Mutating a nanobody against inorganic diphosphatase

Target, inorganic diphosphatase: MTDFWKRLDELVVTSEIVIDRPEGTAHPRYPAFVYPHDYGYLEGTSSMDGDGIDVWVGSLEEGMVTAVICTIDMTKRDSEMKILLDCTPEEAKTILATHNNGPQSGILLTRNKQI

Starting nanobody: QVQLVESGGGVVQPGRSLRLSCAASGFTARLNLMGWYRQAPGKQRELVASIISGSGYTNYADSVKGRFTISRDNSKNTMYLQMNSLKPEDTAVYYCATFGLRISGSGSYDHWGQGTQVTVSS

This is the structural model for those sequences.
């Protein structure tokens, strides 16, 4: 896992992070869903849906990658990795819950700090 | 209010060594990239070496691989460039630079030092 988190750090620090779903805004197709935290993507990277790798930004303001969520979506029949920046454990739990709804399931992976 | 202070430049003979230092202050992001860039007269500024704060991953220009070593002091935001087997072609102004996380609307920006002259000549 050490090399995975090192590569993720490299990817994050070398990418522009675009927030296109600010905290408190409604989902464009499902307005009952309100984003609990800032959500966006790494510009210039690729994911299964053709946009950049997704990113959630929490409240820590430390500038670090704290976790990832890996999702399986049975409607899209795909999997994705979503990066959690500066998320407290409570924020990560809230975010994970948004990815365990309907056809989507997620698991949370927190980084090991032994480097 | 990030400040970068380079030191260690000078005039040396070919084959000798120099060690550059870059002390960084005012950083808030734990994940950042620091690097050394150089610009010779009449040439474009080029990357020499870079290091990522958390992972320690390094990257080197082909022209310096095996001769230069970048490192970072874990106890402070200080970066070093050990330059061995110096050649006249290494003559340039060397700049320290740092790049934090670039979140849209956050105001995090690239920062550059003023540069330090390295001259390799007999």
């Amino acid at each position: 896992m050490t090399d995975f988190w090192k590569r993720l750090d490299e990817l994050v620090v070398t990418s522009e992070i675009v927030i296109d779903r600010p905290e408190g805004t409604a989902h464009p197709r499902y307005p009952a869903f309100v984003y609990p935290h800032d959500y966006g993507y790494l510009e210039g990277t690729s994911s299964m849906d053709g946009d950049g790798i997704d990113v959630w930004v929490g409240s820590l303001e430390e500038g670090m990658v704290t976790a990832v969520i890996c999702t399986i979506d049975m409607t899209k029949r795909d999997s994705e990795m979503k990066i959690l920046l500066d998320c407290t454990p409570e924020e990560a739990k809230t975010i994970l819950a948004t990815h365990n709804n309907g056809p989507q399931s997620g698991i949370l992976l927190t980084r090991n700090k032994q480097i | 209010q990030v400040q970068l202070v380079e030191s260690g430049g000078g005039v040396v003979q070919p084959g000798r060594s120099l060690r550059l230092s870059c002390a960084a202050s005012g950083f808030t992001a734990r994940l950042n990239l620091m690097g050394w860039y150089r610009q010779a007269p009449g040439k474009q500024r080029e990357l020499v070496a870079s290091i990522i704060s958390g992972s320690g991953y390094t990257n080197y220009a082909d022209s310096v691989k095996g001769r230069f070593t970048i490192s970072r002091d874990n106890s402070k935001n200080t970066m070093y460039l050990q330059m061995n087997s110096l050649k006249p072609e290494d003559t340039a102004v060397y700049y320290c630079a740092t790049f934090g996380l670039r979140i849209s609307g956050s105001g995090s920006y690239d920062h550059w030092g003023q540069g330090t002259q390295v001259t390799v000549s007999s």

Every structure, and every gain, loss or lack of change described here, was computed rather than measured.

Trial 1. F99W/R102F lowered predicted affinity relative to the starting nanobody, which served as the template. In the binder's CDR3 loop, Phe99 had grazed target Val13, while Arg102 had rested against target Glu16 and shared a backbone hydrogen bond with Ile17. The variant docked differently, with Trp99 against target Tyr30, Ala32 and Phe33, and Phe102 against target Asp73, Pro103 and Gln104. New aromatic contacts did not amount to a better interface, and the template was kept.

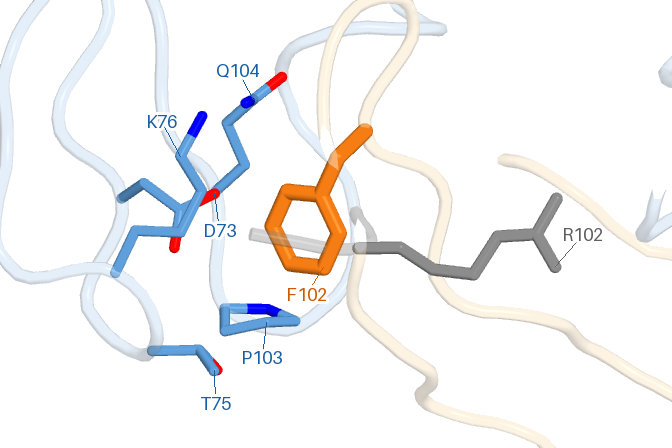
R102F near target Asp73, Pro103 and Gln104, with the old binder overlaid on the new pose, the old side chain gray, the new one orange and target residues blue. Each close-up shows one of several predicted models, with close polar atoms joined by dashes; a bond that most other predictions lack is treated as absent in the text.

Trial 2. L101F was strongly disfavored by the calculation. Binder Leu101 had nestled against target Val12 and Val13, on a helix, and Gly63, in a loop. With phenylalanine there, the nanobody could not be placed reliably. Both side chains are hydrophobic, so the larger, flatter ring probably had the wrong shape for this space.

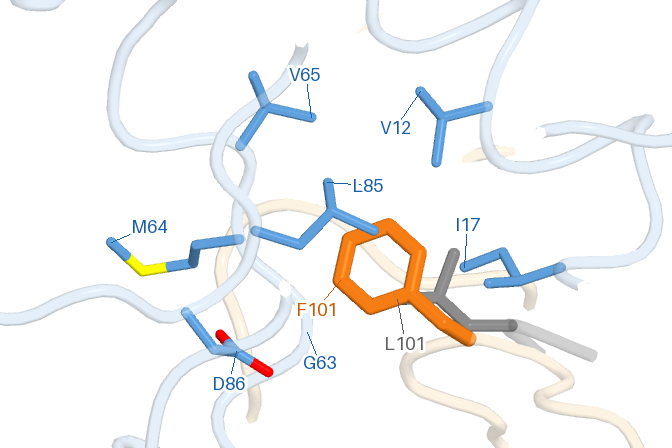
L101F among target Val12, Ile17, Gly63 and Val65.

Trial 3. L31F/Y57K was expected to reduce affinity greatly. Leu31, in CDR1, had contacted target Asp9, Val12 and Val13, with a backbone hydrogen bond to Gly63. Tyr57, in CDR2, had leaned on target Glu10. No dependable complex emerged. Crowding by Phe31 was a plausible cause, but its effect could not be separated from the lysine's.

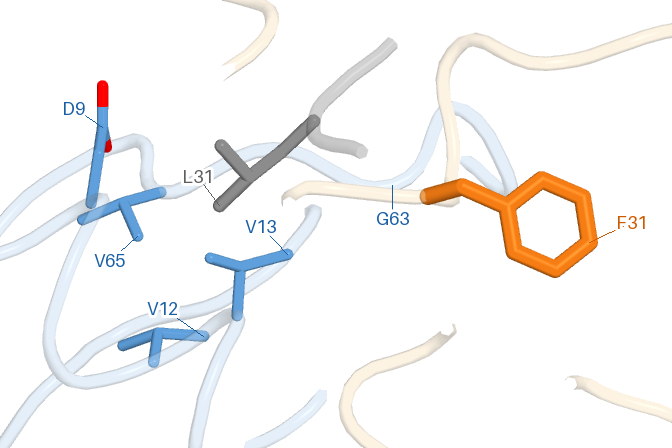
L31F beside target Asp9, Val12 and Val13, with the variant overlaid on the template's pose.

Trial 4. With R102F/I103V, predicted affinity was far lower. Binder Ile103 had covered Ile17 and Ile19 on a target strand, next to the contact between binder Arg102 and target Glu16. The variant's placement was uncertain. Losing a positive charge near the glutamate, shortening the hydrophobic side chain, or both may have loosened CDR3.

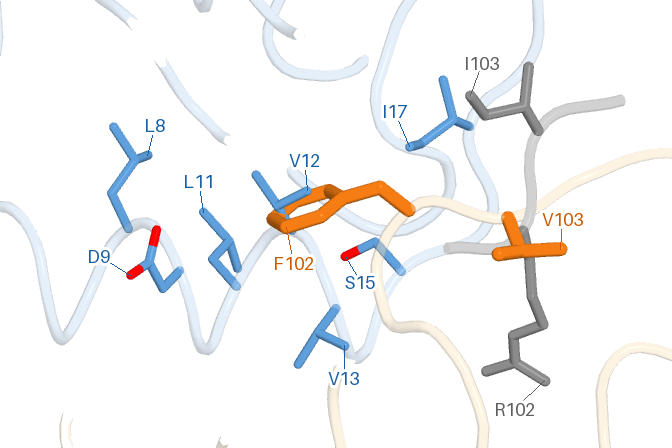
R102F/I103V overlaid on the template's pose, near target Val12, Val13, Ser15 and Ile17.

Trial 5. The calculation heavily disfavored L31A/S55R. Alanine removed most of the binder side chain that had met target Asp9, Val12 and Val13, while arginine added positive charge where binder Ser55 had touched target Lys6. Either lost packing or repulsion could have been responsible, and there was no trustworthy structure to inspect.

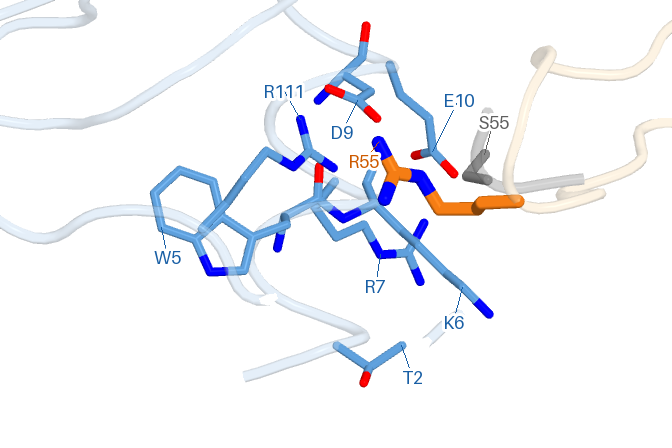
S55R near target Lys6, Asp9 and Glu10, with the variant superimposed on the template's pose.

Trial 6. S55G/Y57V left predicted affinity about the same. Binder Ser55 and Tyr57 had touched target Lys6 and Glu10, respectively, and neither smaller replacement maintained a contact. These CDR2 interactions therefore seemed dispensable: a residue can touch the target while contributing little. The template stayed unchanged.

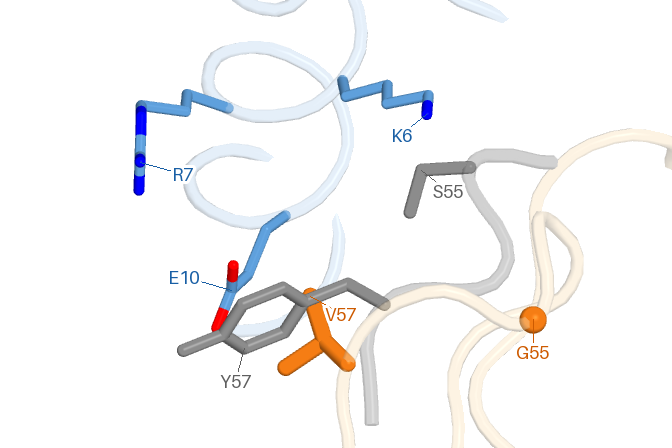
S55G/Y57V beside target Lys6, Arg7 and Glu10.

Trial 7. R102A sharply lowered predicted affinity. Binder Arg102 had lain against target Glu16 and bonded to the backbone of Ile17, whereas the alanine variant found no convincing position. Alanine can still make backbone hydrogen bonds, so this single mutation pointed to the arginine side chain, probably its reach and charge beside the glutamate.

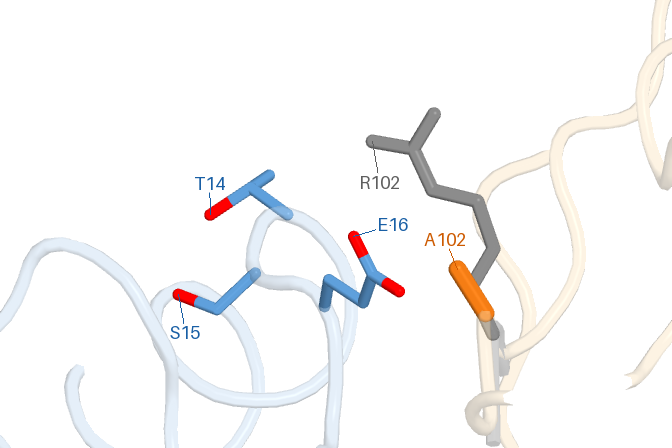
R102A next to target Thr14, Ser15 and Glu16.

Trial 8. A large reduction in affinity was predicted for L31P/S104D. Binder Leu31 had hydrogen-bonded to the backbone of target Gly63, and binder Ser104 to those of target Ile17 and Ile19. The new complex was too uncertain to interpret. Proline restricts the backbone and lacks an amide hydrogen, while aspartate added charge near an acidic surface, so either could have interfered.

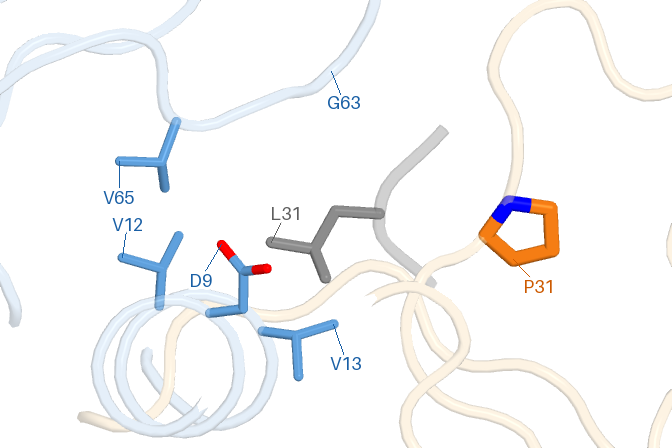
L31P overlaid on the template's pose, near target Asp9, Val13 and Gly63.

Trial 9. R30K/S104Q was essentially neutral in the calculation. In CDR1, Lys30 preserved arginine's salt bridge and backbone hydrogen bond to target Glu62, along with its contact with Met64. Binder Gln104 kept the backbone bond to target Ile17 but lost serine's bond to Ile19, and binder Leu101 slipped off target Val13. The preserved interactions apparently sufficed, but neither mutation was adopted.

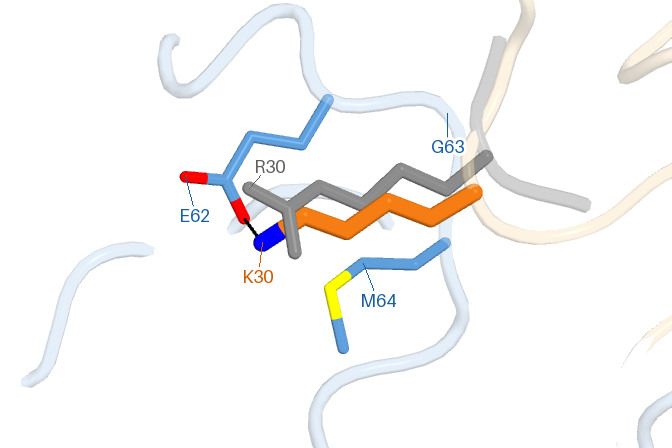
R30K beside target Glu62, Gly63 and Met64.

Trial 10. A29H was expected to enhance affinity. Ala29, in CDR1, had scarcely reached target Glu62, whereas histidine lay against both Glu62 and Gly63. Fuller coverage of this loop probably explained the gain, even though binder Ser104 lost its hydrogen bond to target Ile19. This variant became the template.

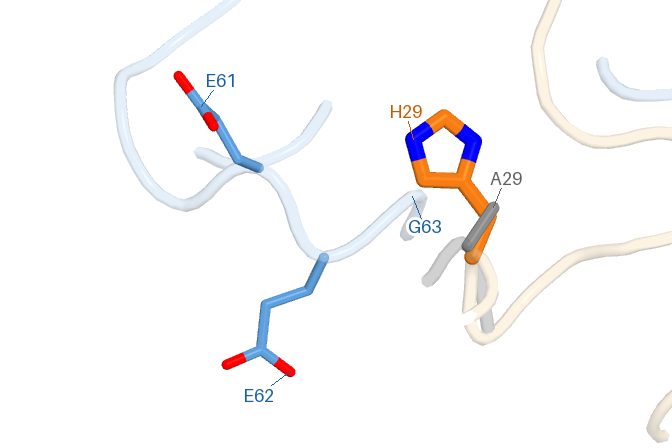
A29H alongside target Glu61, Glu62 and Gly63.

Trial 11. Predicted affinity fell steeply with I103D. Binder Ile103 had made hydrophobic contact with target Ile17 and Ile19, and the variant yielded no reliable docking arrangement. A short, charged aspartate would be costly to remove from water and bury against those side chains, which likely explained the loss.

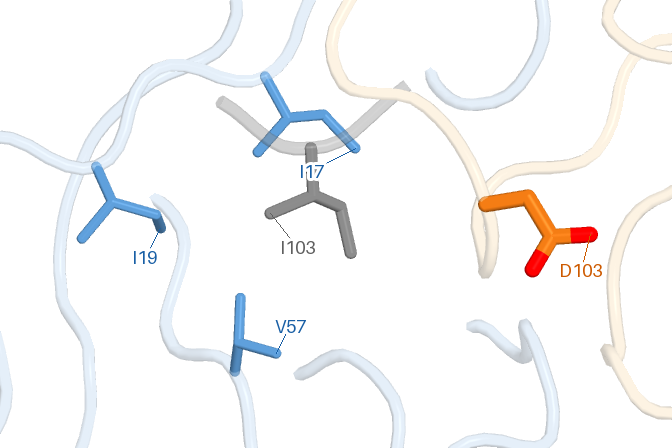
I103D near target Ile17, Ile19 and Val57, with the variant overlaid on the template's pose.

Trial 12. H29N/R102K was strongly disfavored by the calculation. Binder Asn29 lost histidine's hold on target Glu62 and Gly63. Binder Lys102 still touched target Glu16 and bonded to Ile17, but lacked the salt bridge to Glu16 that arginine made in this template. The nanobody shifted, gaining CDR2 contacts with target Trp5 and Asp9 while its Arg30 separated from target Glu62. Seemingly mild substitutions had together disturbed both CDR1 and CDR3.

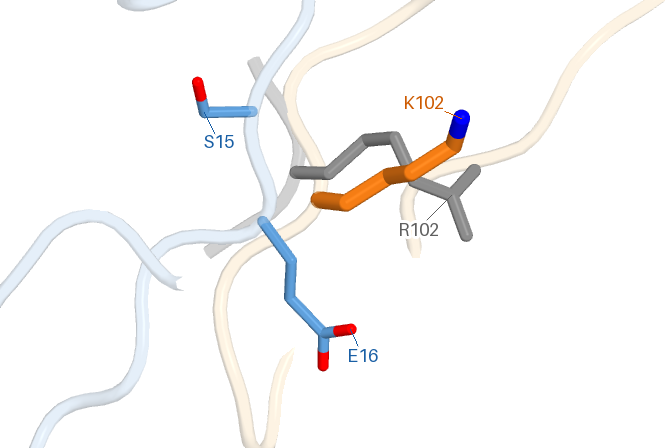
R102K beside target Ser15 and Glu16.

Trial 13. Predicted affinity was higher with R30K/S106R. Binder Lys30 retained the salt bridge to target Glu62, though not the contact with Met64. In CDR3, Ser106 had only brushed target Glu16, whereas Arg106 formed a salt bridge with target Asp38 and touched Val57. Binder Arg102 and Ser104 also gained hydrogen bonds to the target backbone at Thr14 and Ile19, respectively. The new charge pair was a plausible explanation, although S106R was not tested alone. Both mutations entered the template.

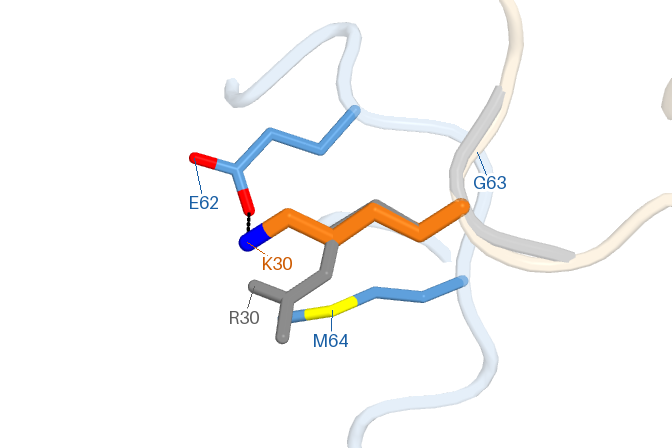
R30K with target Glu62, Gly63 and Met64.

Trial 14. G54I/Y57L was favored by the calculation. Binder Gly54 had skimmed target Met1, and Ile54 made similarly faint contact with target Asp9 and Arg111. Binder Leu57 settled against target Lys6, whereas tyrosine had met Glu10. Elsewhere, binder His29, Arg102 and Arg106 lost contacts with target Glu62, Thr14 and Val57, respectively. The contacts did not readily explain the improvement. Both mutations were carried forward.

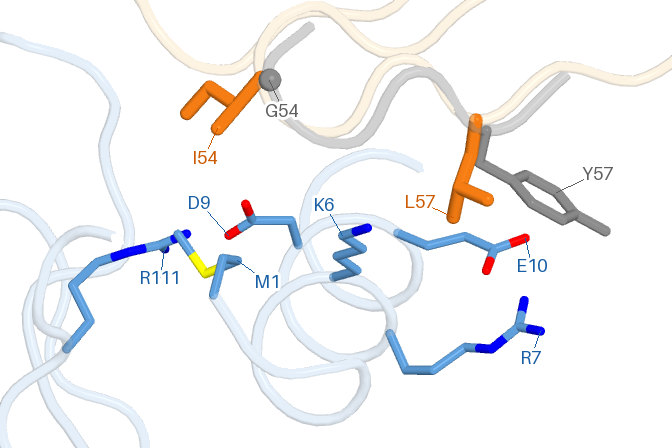
G54I/Y57L near target Lys6, Asp9, Glu10 and Arg111.

Trial 15. I54R was expected to reduce affinity. Where binder Ile54 had made only glancing contact, arginine brought a positive charge close to target Arg111. Repulsion probably outweighed the contacts gained by binder His29 with target Glu62 and by binder Leu57 with target Glu10. The template kept isoleucine.

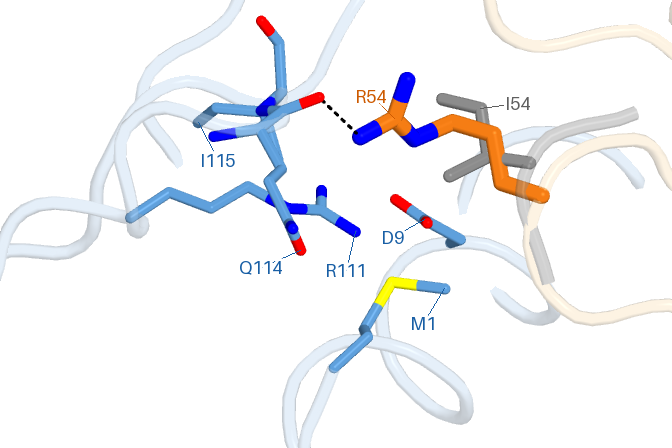
I54R near target Met1, Asp9 and Arg111.

Trial 16. S55D gave lower predicted affinity. Binder Asp55 touched target Lys6 as serine had, without forming a salt bridge, and binder Leu57 gained contact with target Glu10. These contacts left the loss unexplained, although the acidic Asp9 and Glu10 on the same target helix may have made extra negative charge unwelcome.

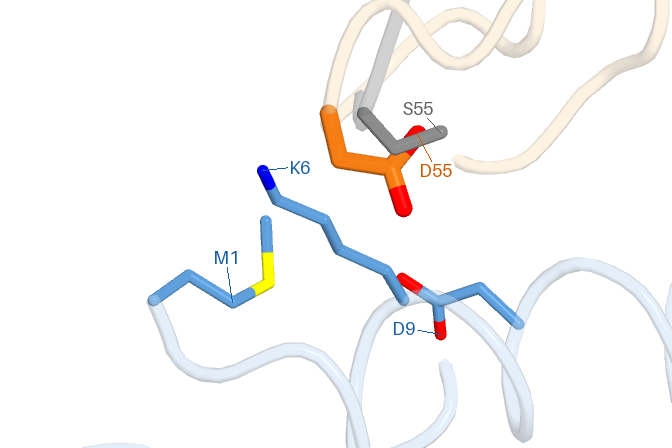
S55D beside target Met1, Lys6 and Asp9.

Trial 17. The calculation disfavored I103E/S104V. Binder Glu103 still lay across target Ile17 and Ile19, but brought its negative charge near Asp38. Binder Val104 touched target Glu16 and kept the backbone bond to Ile17, losing the bond to Ile19. Binder Arg102 also lost its salt bridge to target Glu16. Repulsion and missing polar contacts could both have contributed.

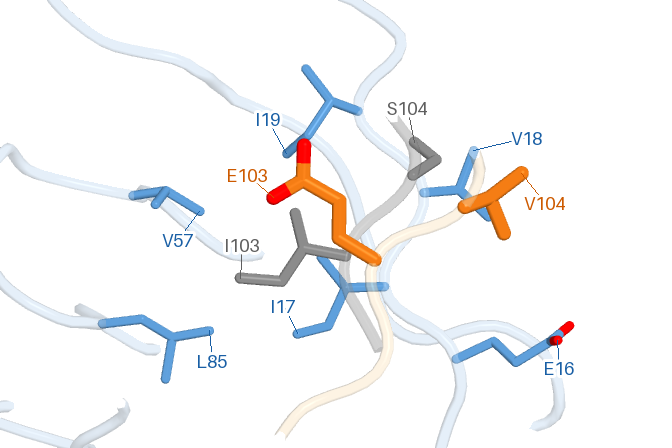
I103E/S104V along target Glu16, Ile17 and Ile19.

Trial 18. Predicted affinity declined with H29G/I52L. Binder Gly29 only grazed the target loop where histidine had met Gly63. In CDR2, Leu52 kept isoleucine's contact with target Glu10 but lost Val13, and binder Leu101 withdrew from target Val12 and Val13. New contacts from binder Phe27 and Lys30 to the target loop apparently did not compensate for poorer coverage of the helix.

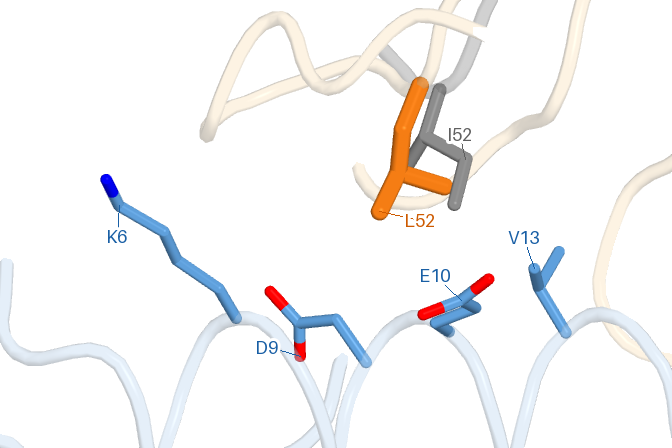
I52L near target Lys6, Asp9, Glu10 and Val13.

Trial 19. L33F/I52V was expected to reduce affinity severely. In CDR1, Phe33 retained leucine's contact with target Val13 and added Thr14, but binder Val52 no longer reached target Glu10 or Val13. Binder Leu101 lost target Val12, although binder Arg102 gained a hydrogen bond to target Thr14. Enlarging one side chain while shortening another seemed to spoil the fit around the helix, with neither mutation isolated as the cause.

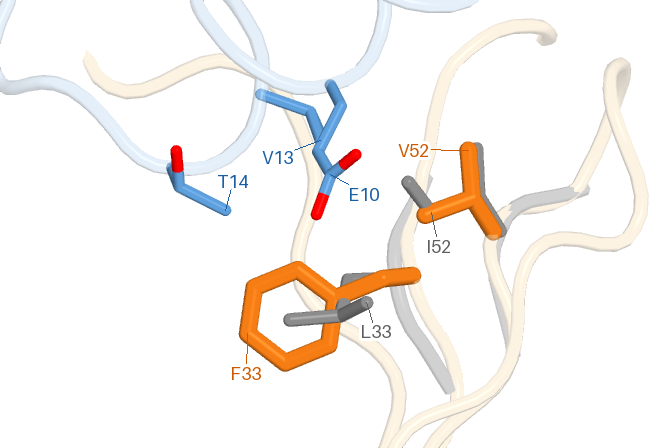
L33F/I52V beside target Glu10, Val13 and Thr14.

The best design was the template from trial 14, carrying A29H/R30K/G54I/Y57L/S106R. Its predicted affinity was far higher than the starting nanobody's, and its interface was modelled with confidence.

Final nanobody: QVQLVESGGGVVQPGRSLRLSCAASGFTHKLNLMGWYRQAPGKQRELVASIISISGLTNYADSVKGRFTISRDNSKNTMYLQMNSLKPEDTAVYYCATFGLRISGRGSYDHWGQGTQVTVSS

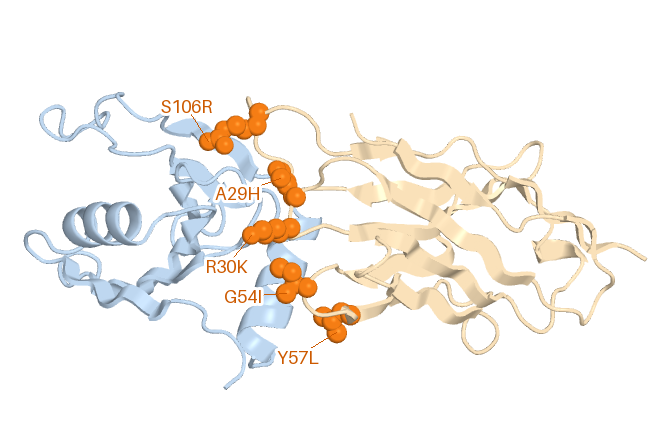
The whole final complex, with the target pale blue, the binder pale orange and side chains that differ from the start as orange spheres.

The predictions favored a binder with closely fitted aliphatic side chains: Leu31, Leu33, Ile52 and Leu101 around target Val13, and Ile103 over target Ile17 and Ile19. Backbone hydrogen bonds joined binder residues 30 and 31 to target Glu62 and Gly63, and binder residues 102 and 104 to target Ile17. Around this core, the favored designs paired positive charges with the target's acids: lysine or arginine at binder position 30 for Glu62, arginine at 102 for Glu16, and arginine at 106 for Asp38. Histidine was preferred to alanine at binder position 29, and Ile54 and Leu57 were favored as a pair.

The predictions argued against an aromatic ring at binder position 101, trimming Arg102, negative charge at 55 or 103, and positive charge at 54 beside target Arg111. Replacements of binder Leu31, Leu33 and Ile52 were also disfavored, though each was tested only alongside another mutation.